A nanobody against the RNA-binding protein Hfq

Our starting design is a nanobody that sits against Hfq, from an unclassified member of the Acidobacteriota, mostly through its CDR3 loop, with CDR1 alongside. Every structure and binding outcome here is predicted by computation, not measured.

Here is the target: MNEARPKNPNERPAEAVQDDFLNRLRREQTPVTVLLTDGSRLAGRVKSFDRFSILLESQGQEQLLFKHAIASIAPSPTKAT

And here is the starting binder: QVQLQESGGGLVQAGGSLRLSCAASEHLSGFFAMGWFRQAPGKEREFVAAINRSGDSTYYADSVKGRFTISRDNAKRTQYLQMSSLKPEDTAVYYCAAIGLFINGLTSRTAHYWGQGTQVTVSS

Computed backbone of the complex, before any changes:
């Protein structure tokens, strides 16, 4: 049974949950849409990330995005081949 | 093409209950969470509740804690919002949402896709 839950207030850090999801996106090279806190949208693939930032690649160009500027990241609904 | 479809809204007396449902297309199965936002007349769309993919993490706005319960049925790709002890202040259009990995809290800016909305009206 893998259903251990972390204790409050030192429950599992949000960064661990983020890292698991981001690693899947990077590993699978999933096309993503990034929603920024200012309301703008970016499209690309997660190339790498660390504790504070995400490197997004689109059309051969890389953008460094700081996590505090990101509202959310999700798979893009694109046609599969 | 509709990717999120709400149902279950309507008119209910204060103190009553409603259950909202939201069916999601398969293309959204990879999202971090599914949830609900609401918008009352003259107000901004606000977060209500969310549940992650596995169903073992739930999130609630303070205004609905203890009254609303979110759940999901993964086989049907459907999430449910059970609303109880309804108040006139809960009157709003309720929107189902596909929520990406949120980094700085759950806000309307974390939702990538929205349903068309379902009206909930609570009469006094």
């Amino acid at each position: 049974m893998n259903e251990a839950r972390p204790k409050n207030p030192n429950e599992r850090p949000a960064e661990a949950v983020q890292d698991d999801f981001l690693n899947r996106l990077r590993r699978e090279q999933t096309p993503v849409t990034v929603l920024l806190t200012d309301g703008s949208r970016l499209a690309g693939r997660v190339k790498s990330f660390d504790r504070f930032s995400i490197l997004l690649e689109s059309q051969g160009q890389e953008q460094l995005l700081f996590k505090h500027a990101i509202a959310s990241i999700a798979p893009s609904p694109t046609k599969a081949t | 093409q509709v990717q999120l479809q709400e149902s279950g809204g309507g008119l209910v007396q204060a103190g009553g209950s409603l259950r909202l449902s939201c069916a999601a297309s398969e293309h959204l199965s990879g999202f971090f969470a599914m949830g609900w936002f609401r918008q009352a007349p003259g107000k901004e769309r606000e977060f209500v509740a969310a549940i992650n993919r596995s169903g073992d993490s739930t999130y609630y706005a303070d205004s609905v804690k203890g009254r609303f319960t979110i759940s999901r049925d993964n086989a049907k790709r459907t999430q449910y919002l059970q609303m109880s002890s309804l108040k006139p202040e809960d009157t709003a259009v309720y929107y189902c949402a596909a929520i990406g990995l949120f980094i700085n809290g759950l806000t309307s800016r974390t939702a990538h896709y929205w349903g068309q909305g379902t009206q909930v009206t609570v009469s006094s």

Numbering is sequential along each chain and follows no antibody scheme. In CDR3, L101 and I103 form backbone hydrogen bonds with target strand residues I73 and A71. L101 rests against target Q18, F21 and L22, and I103 against target K67 and I70. The binder's N104, R109, T110 and H112 add hydrogen bonds, while in CDR1, F31 covers target A74 and P75, and F32 meets target V17 and F21.

We begin with Y113F in CDR3, a predicted gain. Either ring lies against target P77, so the local contact explains little. The binder does settle differently, bringing its F32, F47 and F102 against target P13, P9 and R12, respectively. This variant becomes the running best.

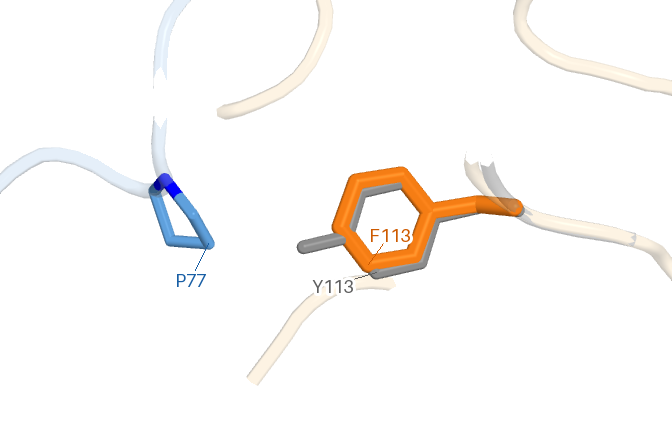
Y113F beside target P77, with the old binder laid onto the new pose, the old side chain gray, the new one orange and the target blue. The close-ups each come from a single predicted structure, whose polar contacts are dashed; the text follows the consensus of the predictions, so the two can differ.

Next, R53K+F102I is expected to hurt. In CDR2, R53 sat near the like charge of target R24, and the lysine finds no lasting partner. In CDR3, F102 lay along target E11, R12 and P13, whereas isoleucine only grazes Q18 and A71 as the binder moves. Losing the ring may outweigh any relief from repulsion, though the pair cannot tell us.

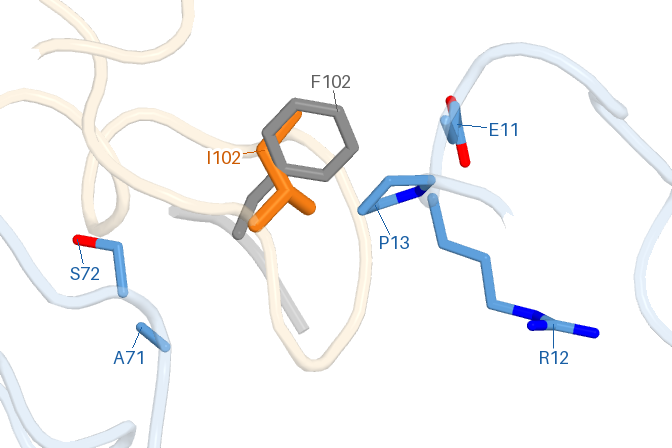
F102I with target E11, R12, P13, A71 and S72.

F32Y+L101F gives a predicted gain. F101 keeps the backbone bond to target I73 and the contacts with Q18 and F21, gives up L22, and reaches P13 and V17. Y32 withdraws from target V17 and F21 but stays on P13, so the larger ring at 101 seems to take over that hydrophobic patch. Elsewhere, binder S57 and T58 now hydrogen-bond to target K7, and binder Y60 meets target P6. We cannot divide the credit, and both substitutions are carried forward.

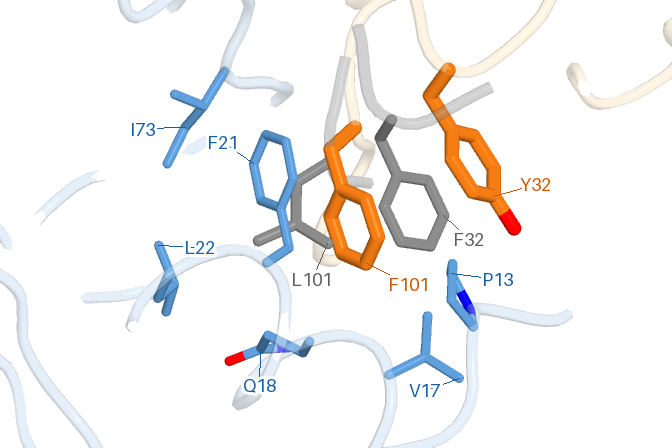
L101F and F32Y among target P13, V17, Q18, F21, L22 and I73.

With F31Y+D56E, we see a large predicted loss. F31 rested on target A74, and D56 in CDR2 brushed target A4; neither replacement holds a contact. The binder repositions, and its S57 and T58 lose their bonds to target K7. Both substitutions look conservative, and either could be responsible.

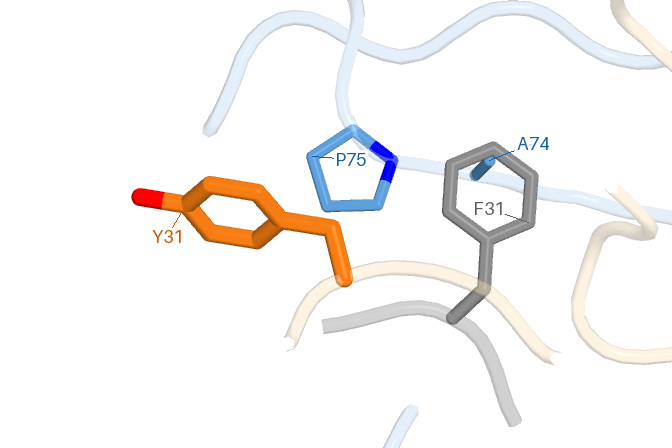
F31Y near target A74 and P75.

L106M, in CDR3, is expected to hurt. The backbone bond to target P9 survives, but the side chain no longer nestles against that proline, and binder Y32 and F102 let go of target P13 and R12, respectively. Branched leucine probably fits here better than the more flexible methionine.

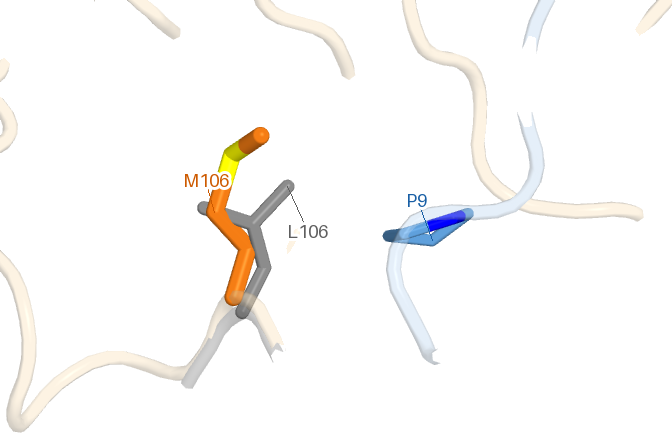
L106M beside target P9.

Y59N+F101P brings a large predicted loss. Y59, in CDR2, lay against target K7, while F101 covered the patch around target F21 and bonded to I73. The variant cannot be placed reliably, so we have no new contacts to read. Proline lacks both an aromatic ring and a backbone NH, which is a plausible problem, although Y59N may contribute too.

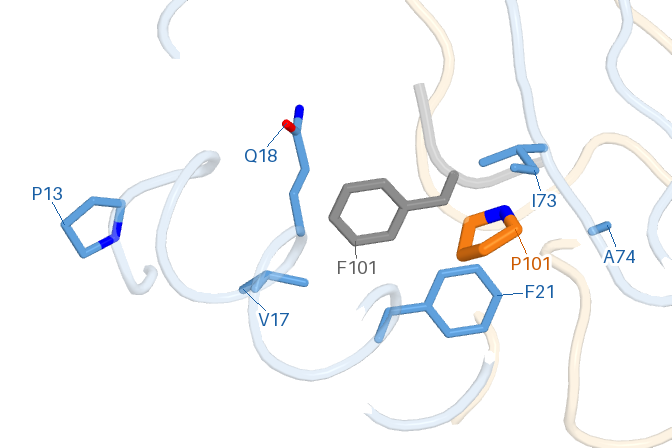
F101P with target P13, V17, Q18, F21, I73 and A74.

Within CDR2, T58S+Y59N is expected to hurt badly. Position 58 loses its backbone bond to target K7 and only skims N8 and P9. N59 leaves target K7 to lie along N8, P9 and N10, with a hydrogen bond to N8. As the binder moves, its F47, S57 and Y60 lose contacts as well, and the new arrangement apparently cannot make up for the old.

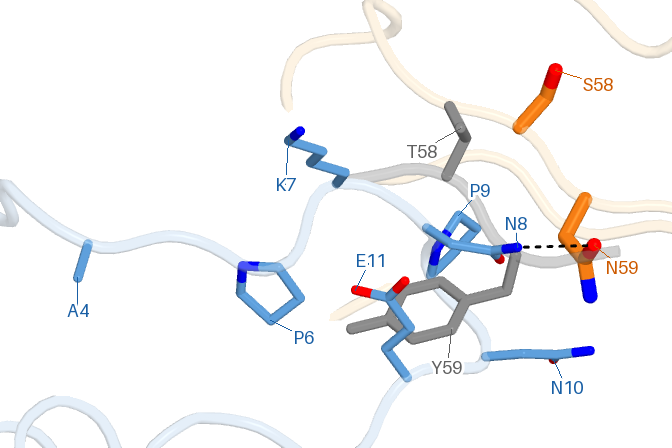
T58S and Y59N along the target segment from A4 to E11.

S57L leaves the prediction essentially unchanged. Serine's hydrogen bond to target K7 gives way to leucine lying against R5 and K7. Binder D56 and T58 gain backbone bonds to target R5, while binder Y60 releases target P6 and K7, and binder Y32 leaves target P13. It looks like an even trade, and the running best keeps its serine.

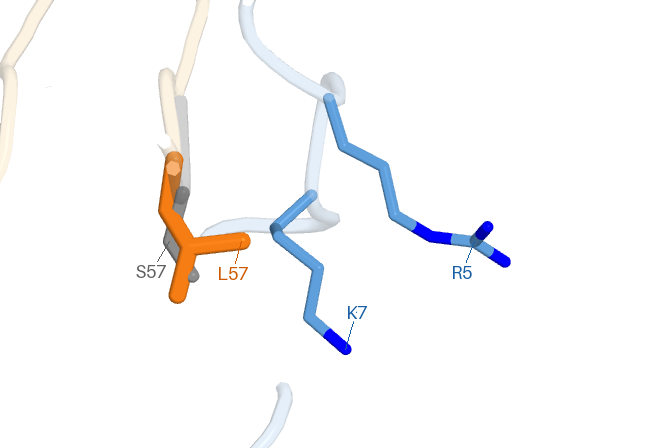
S57L beside target R5 and K7.

For Y59R, the result is a predicted loss. Tyrosine leaned on target K7, but arginine finds no stable partner, and the binder shifts, losing contacts through its Y32, F47 and S57. A positive charge beside lysine may be unwelcome, or the missing ring may be reason enough.

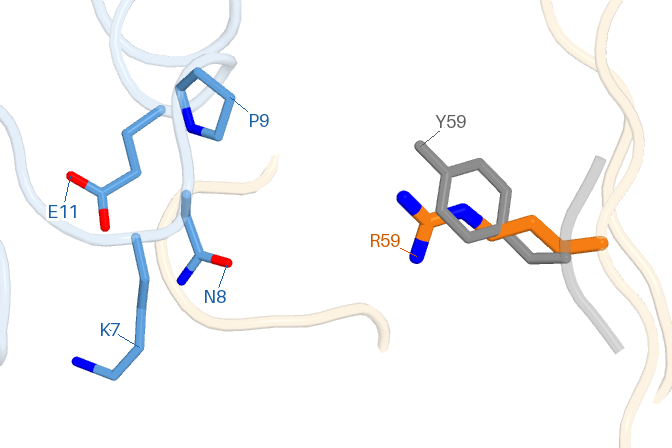
Y59R with target K7, N8, P9 and E11.

Back in CDR3, R109F produces a large predicted loss. Arginine hydrogen-bonded to the backbone of target T37 and D38 and lay over G39. With phenylalanine, no dependable complex emerges. Its side chain cannot donate hydrogen bonds, which is likely what this target loop calls for.

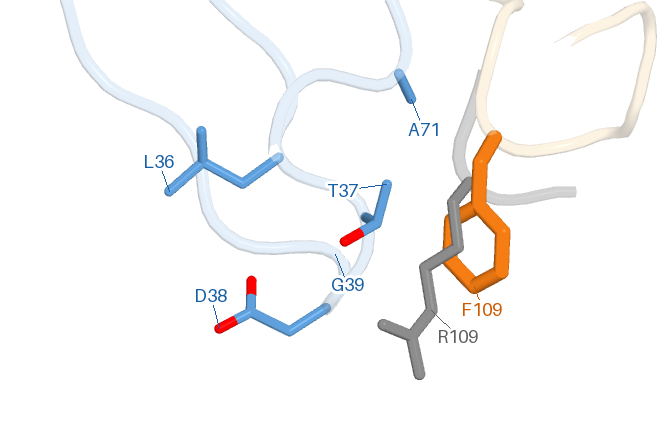
R109F near target L36, T37, D38, G39 and A71.

G100N, also in CDR3, is expected to hurt severely. Glycine made only glancing contact with target S72, I73 and A74, yet the asparagine variant has no convincing placement. Glycine may be leaving room for its neighbour F101 to bond to the target strand, or permitting a backbone shape that other residues resist.

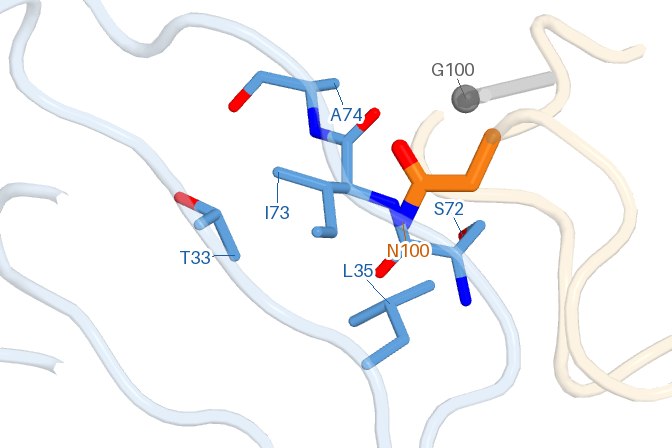
G100N laid onto the earlier design's pose, with target T33, L35, S72, I73 and A74.

At the same position, G100M gives a large predicted loss. Where glycine skirted the target strand, we again have no trustworthy structure. Since a polar and a hydrophobic side chain fare alike, size or backbone geometry is a likelier cause than polarity.

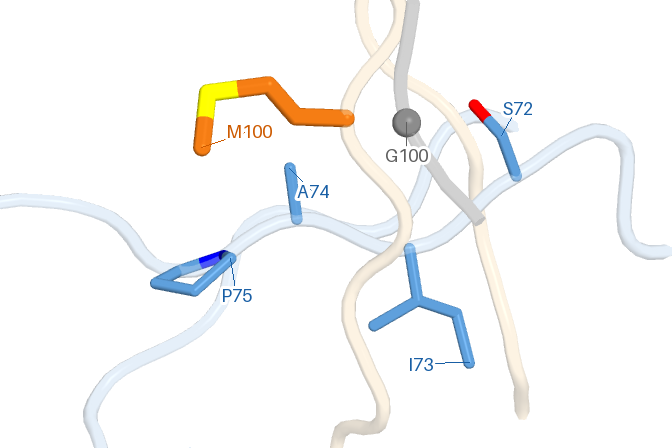
G100M laid onto the earlier design's pose, with target S72 through P75.

Y59Q+G100Y is expected to hurt greatly. It removes the ring that lay on target K7 and puts a bulky one where glycine approached target S72 through A74, and the binding arrangement becomes uncertain. That fits a lack of room at 100, though we cannot separate out Y59Q.

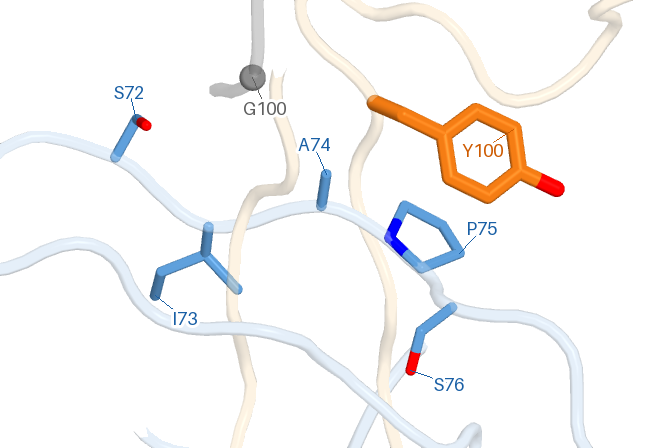
G100Y laid onto the earlier design's pose, with target S72 through S76.

Now take S57K+F102I, a predicted loss. Lysine gives up serine's bond to target K7 without a replacement, and isoleucine leaves target R12 and P13 for a faint touch on A71 and S72. The binder moves, and its F47 comes off target P9. Both variants containing F102I do worse, which suggests that the ring matters, but neither tests it alone.

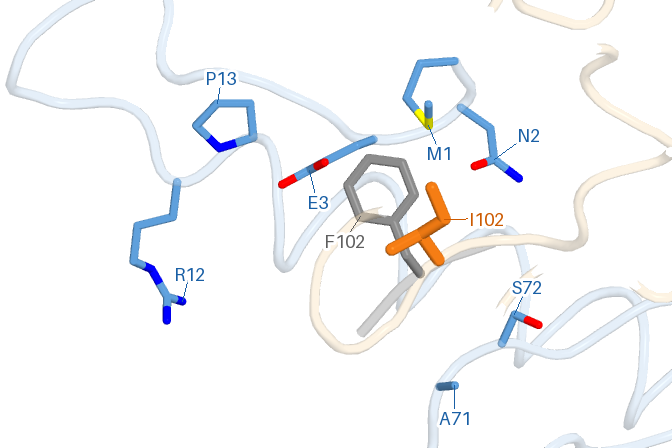
F102I with target M1, N2, E3, R12, P13, A71 and S72.

I103L, in CDR3, is expected to help. Leucine keeps isoleucine's contacts with target Q18, K67 and I70 and its backbone bond to A71. It also reaches target I73, and its backbone gains a hydrogen bond to target R12, while binder N104 settles against target H68. Moving the branch one carbon outward seems to suit the shape of this pocket. I103L joins the running best.

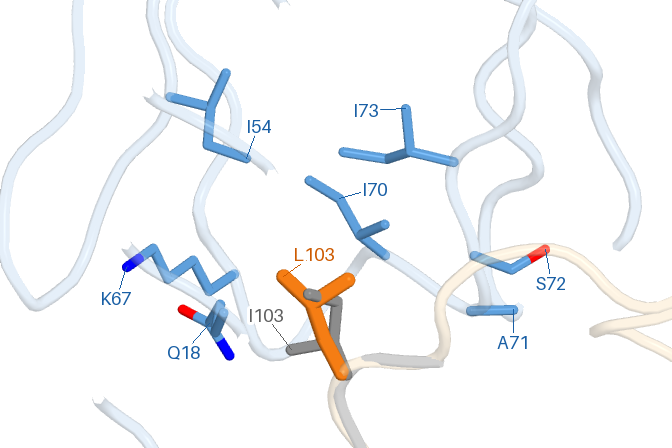
I103L among target Q18, I54, K67 and I70 through I73.

F31L+T110A comes out as a predicted loss. Position 31 slides from target A74 to P75 and P77. In CDR3, A110 retains the backbone bond to target S72 but loses threonine's snug contact with A71 and S72. Farther away, binder T58 and Y60 lose contacts with target K7 and P6. Either smaller side chain could be behind this.

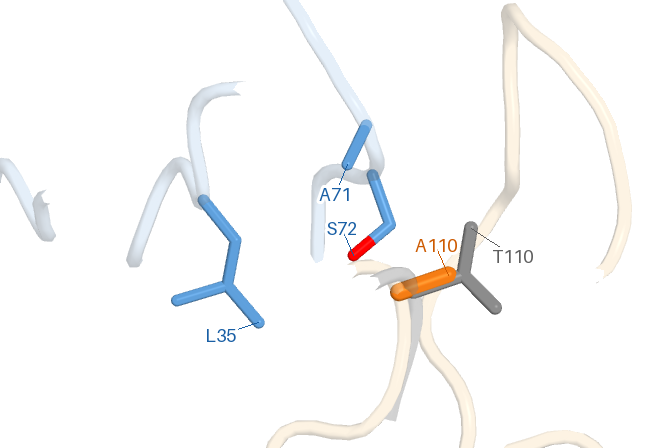
T110A beside target L35, A71 and S72.

With Y59L+T110I, the predicted loss is large. I110 preserves threonine's contacts with target A71 and S72, whereas L59 leaves target K7 for M1. The binder reorients, and its F31 and F47 come off target A74 and P9. The contacts cast more suspicion on position 59, without clearing T110I.

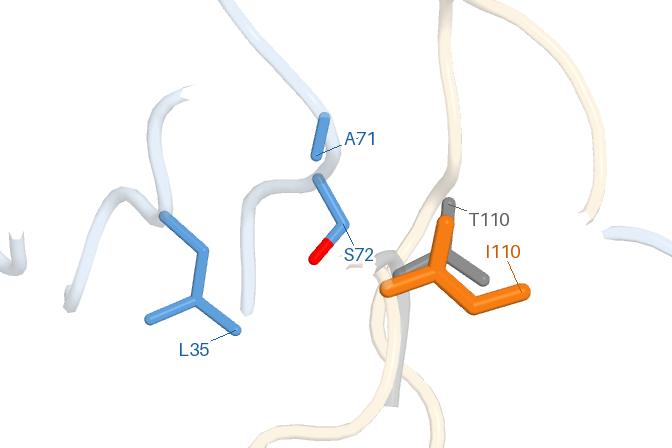
T110I beside target L35, A71 and S72.

F31L+L103I is expected to hurt a great deal. Returning to isoleucine forfeits the contact with target I73 and the bond to R12, while L31 sits on target P75 instead of A74. Binder Y32, T58 and Y60 lose contacts with target P13, K7 and P6. This agrees with the earlier preference for leucine at 103, and F31L may add to the cost.

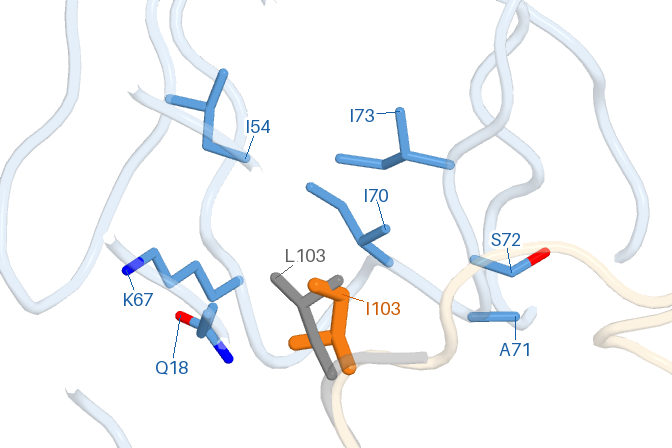
L103I among target Q18, I54, K67 and I70 through I73.

The best design overall is therefore F32Y+L101F+I103L+Y113F, a large predicted gain over the start, with a confidently modelled interface.

Its sequence is: QVQLQESGGGLVQAGGSLRLSCAASEHLSGFYAMGWFRQAPGKEREFVAAINRSGDSTYYADSVKGRFTISRDNAKRTQYLQMSSLKPEDTAVYYCAAIGFFLNGLTSRTAHFWGQGTQVTVSS

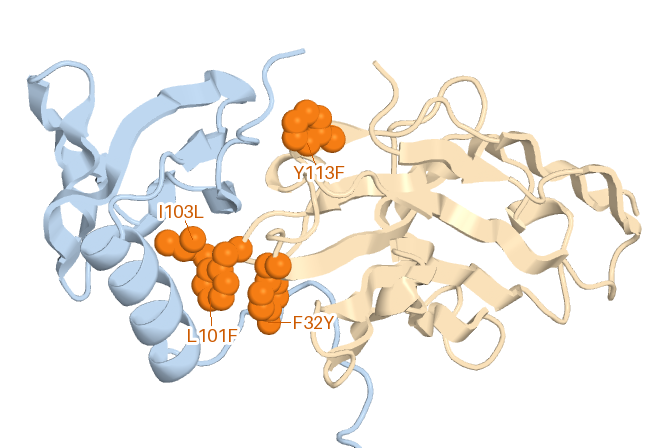
The whole final complex, with the target pale blue, the binder pale orange and the side chains that differ from the start as orange spheres.

So what does this target want? The predictions favor a CDR3 whose backbone bonds to target A71 and I73, with well-fitted hydrophobic side chains: leucine at 103 and phenylalanine at 101, the latter tested together with tyrosine at 32. They favor glycine at 100, arginine at 109 to bond to the target backbone around T37, and phenylalanine over tyrosine at 113. Binder N104 and H112 also supply hydrogen bonds, but no variant tests them.

The predictions also favor holding the target's proline-rich N-terminal stretch, from P6 to P13, through the binder's CDR2 backbone, its L106, and its rings at 32, 47, 59, 60 and 102. Position 57 accepts serine or leucine, whereas every variant that replaces Y59 fares worse.

They argue against adding a side chain at 100, trading the hydrogen bonds at 109 for a plain ring, or putting methionine at 106. They also lean toward keeping binder F31, F102 and T110 and avoiding proline at 101, though that evidence comes only from paired substitutions.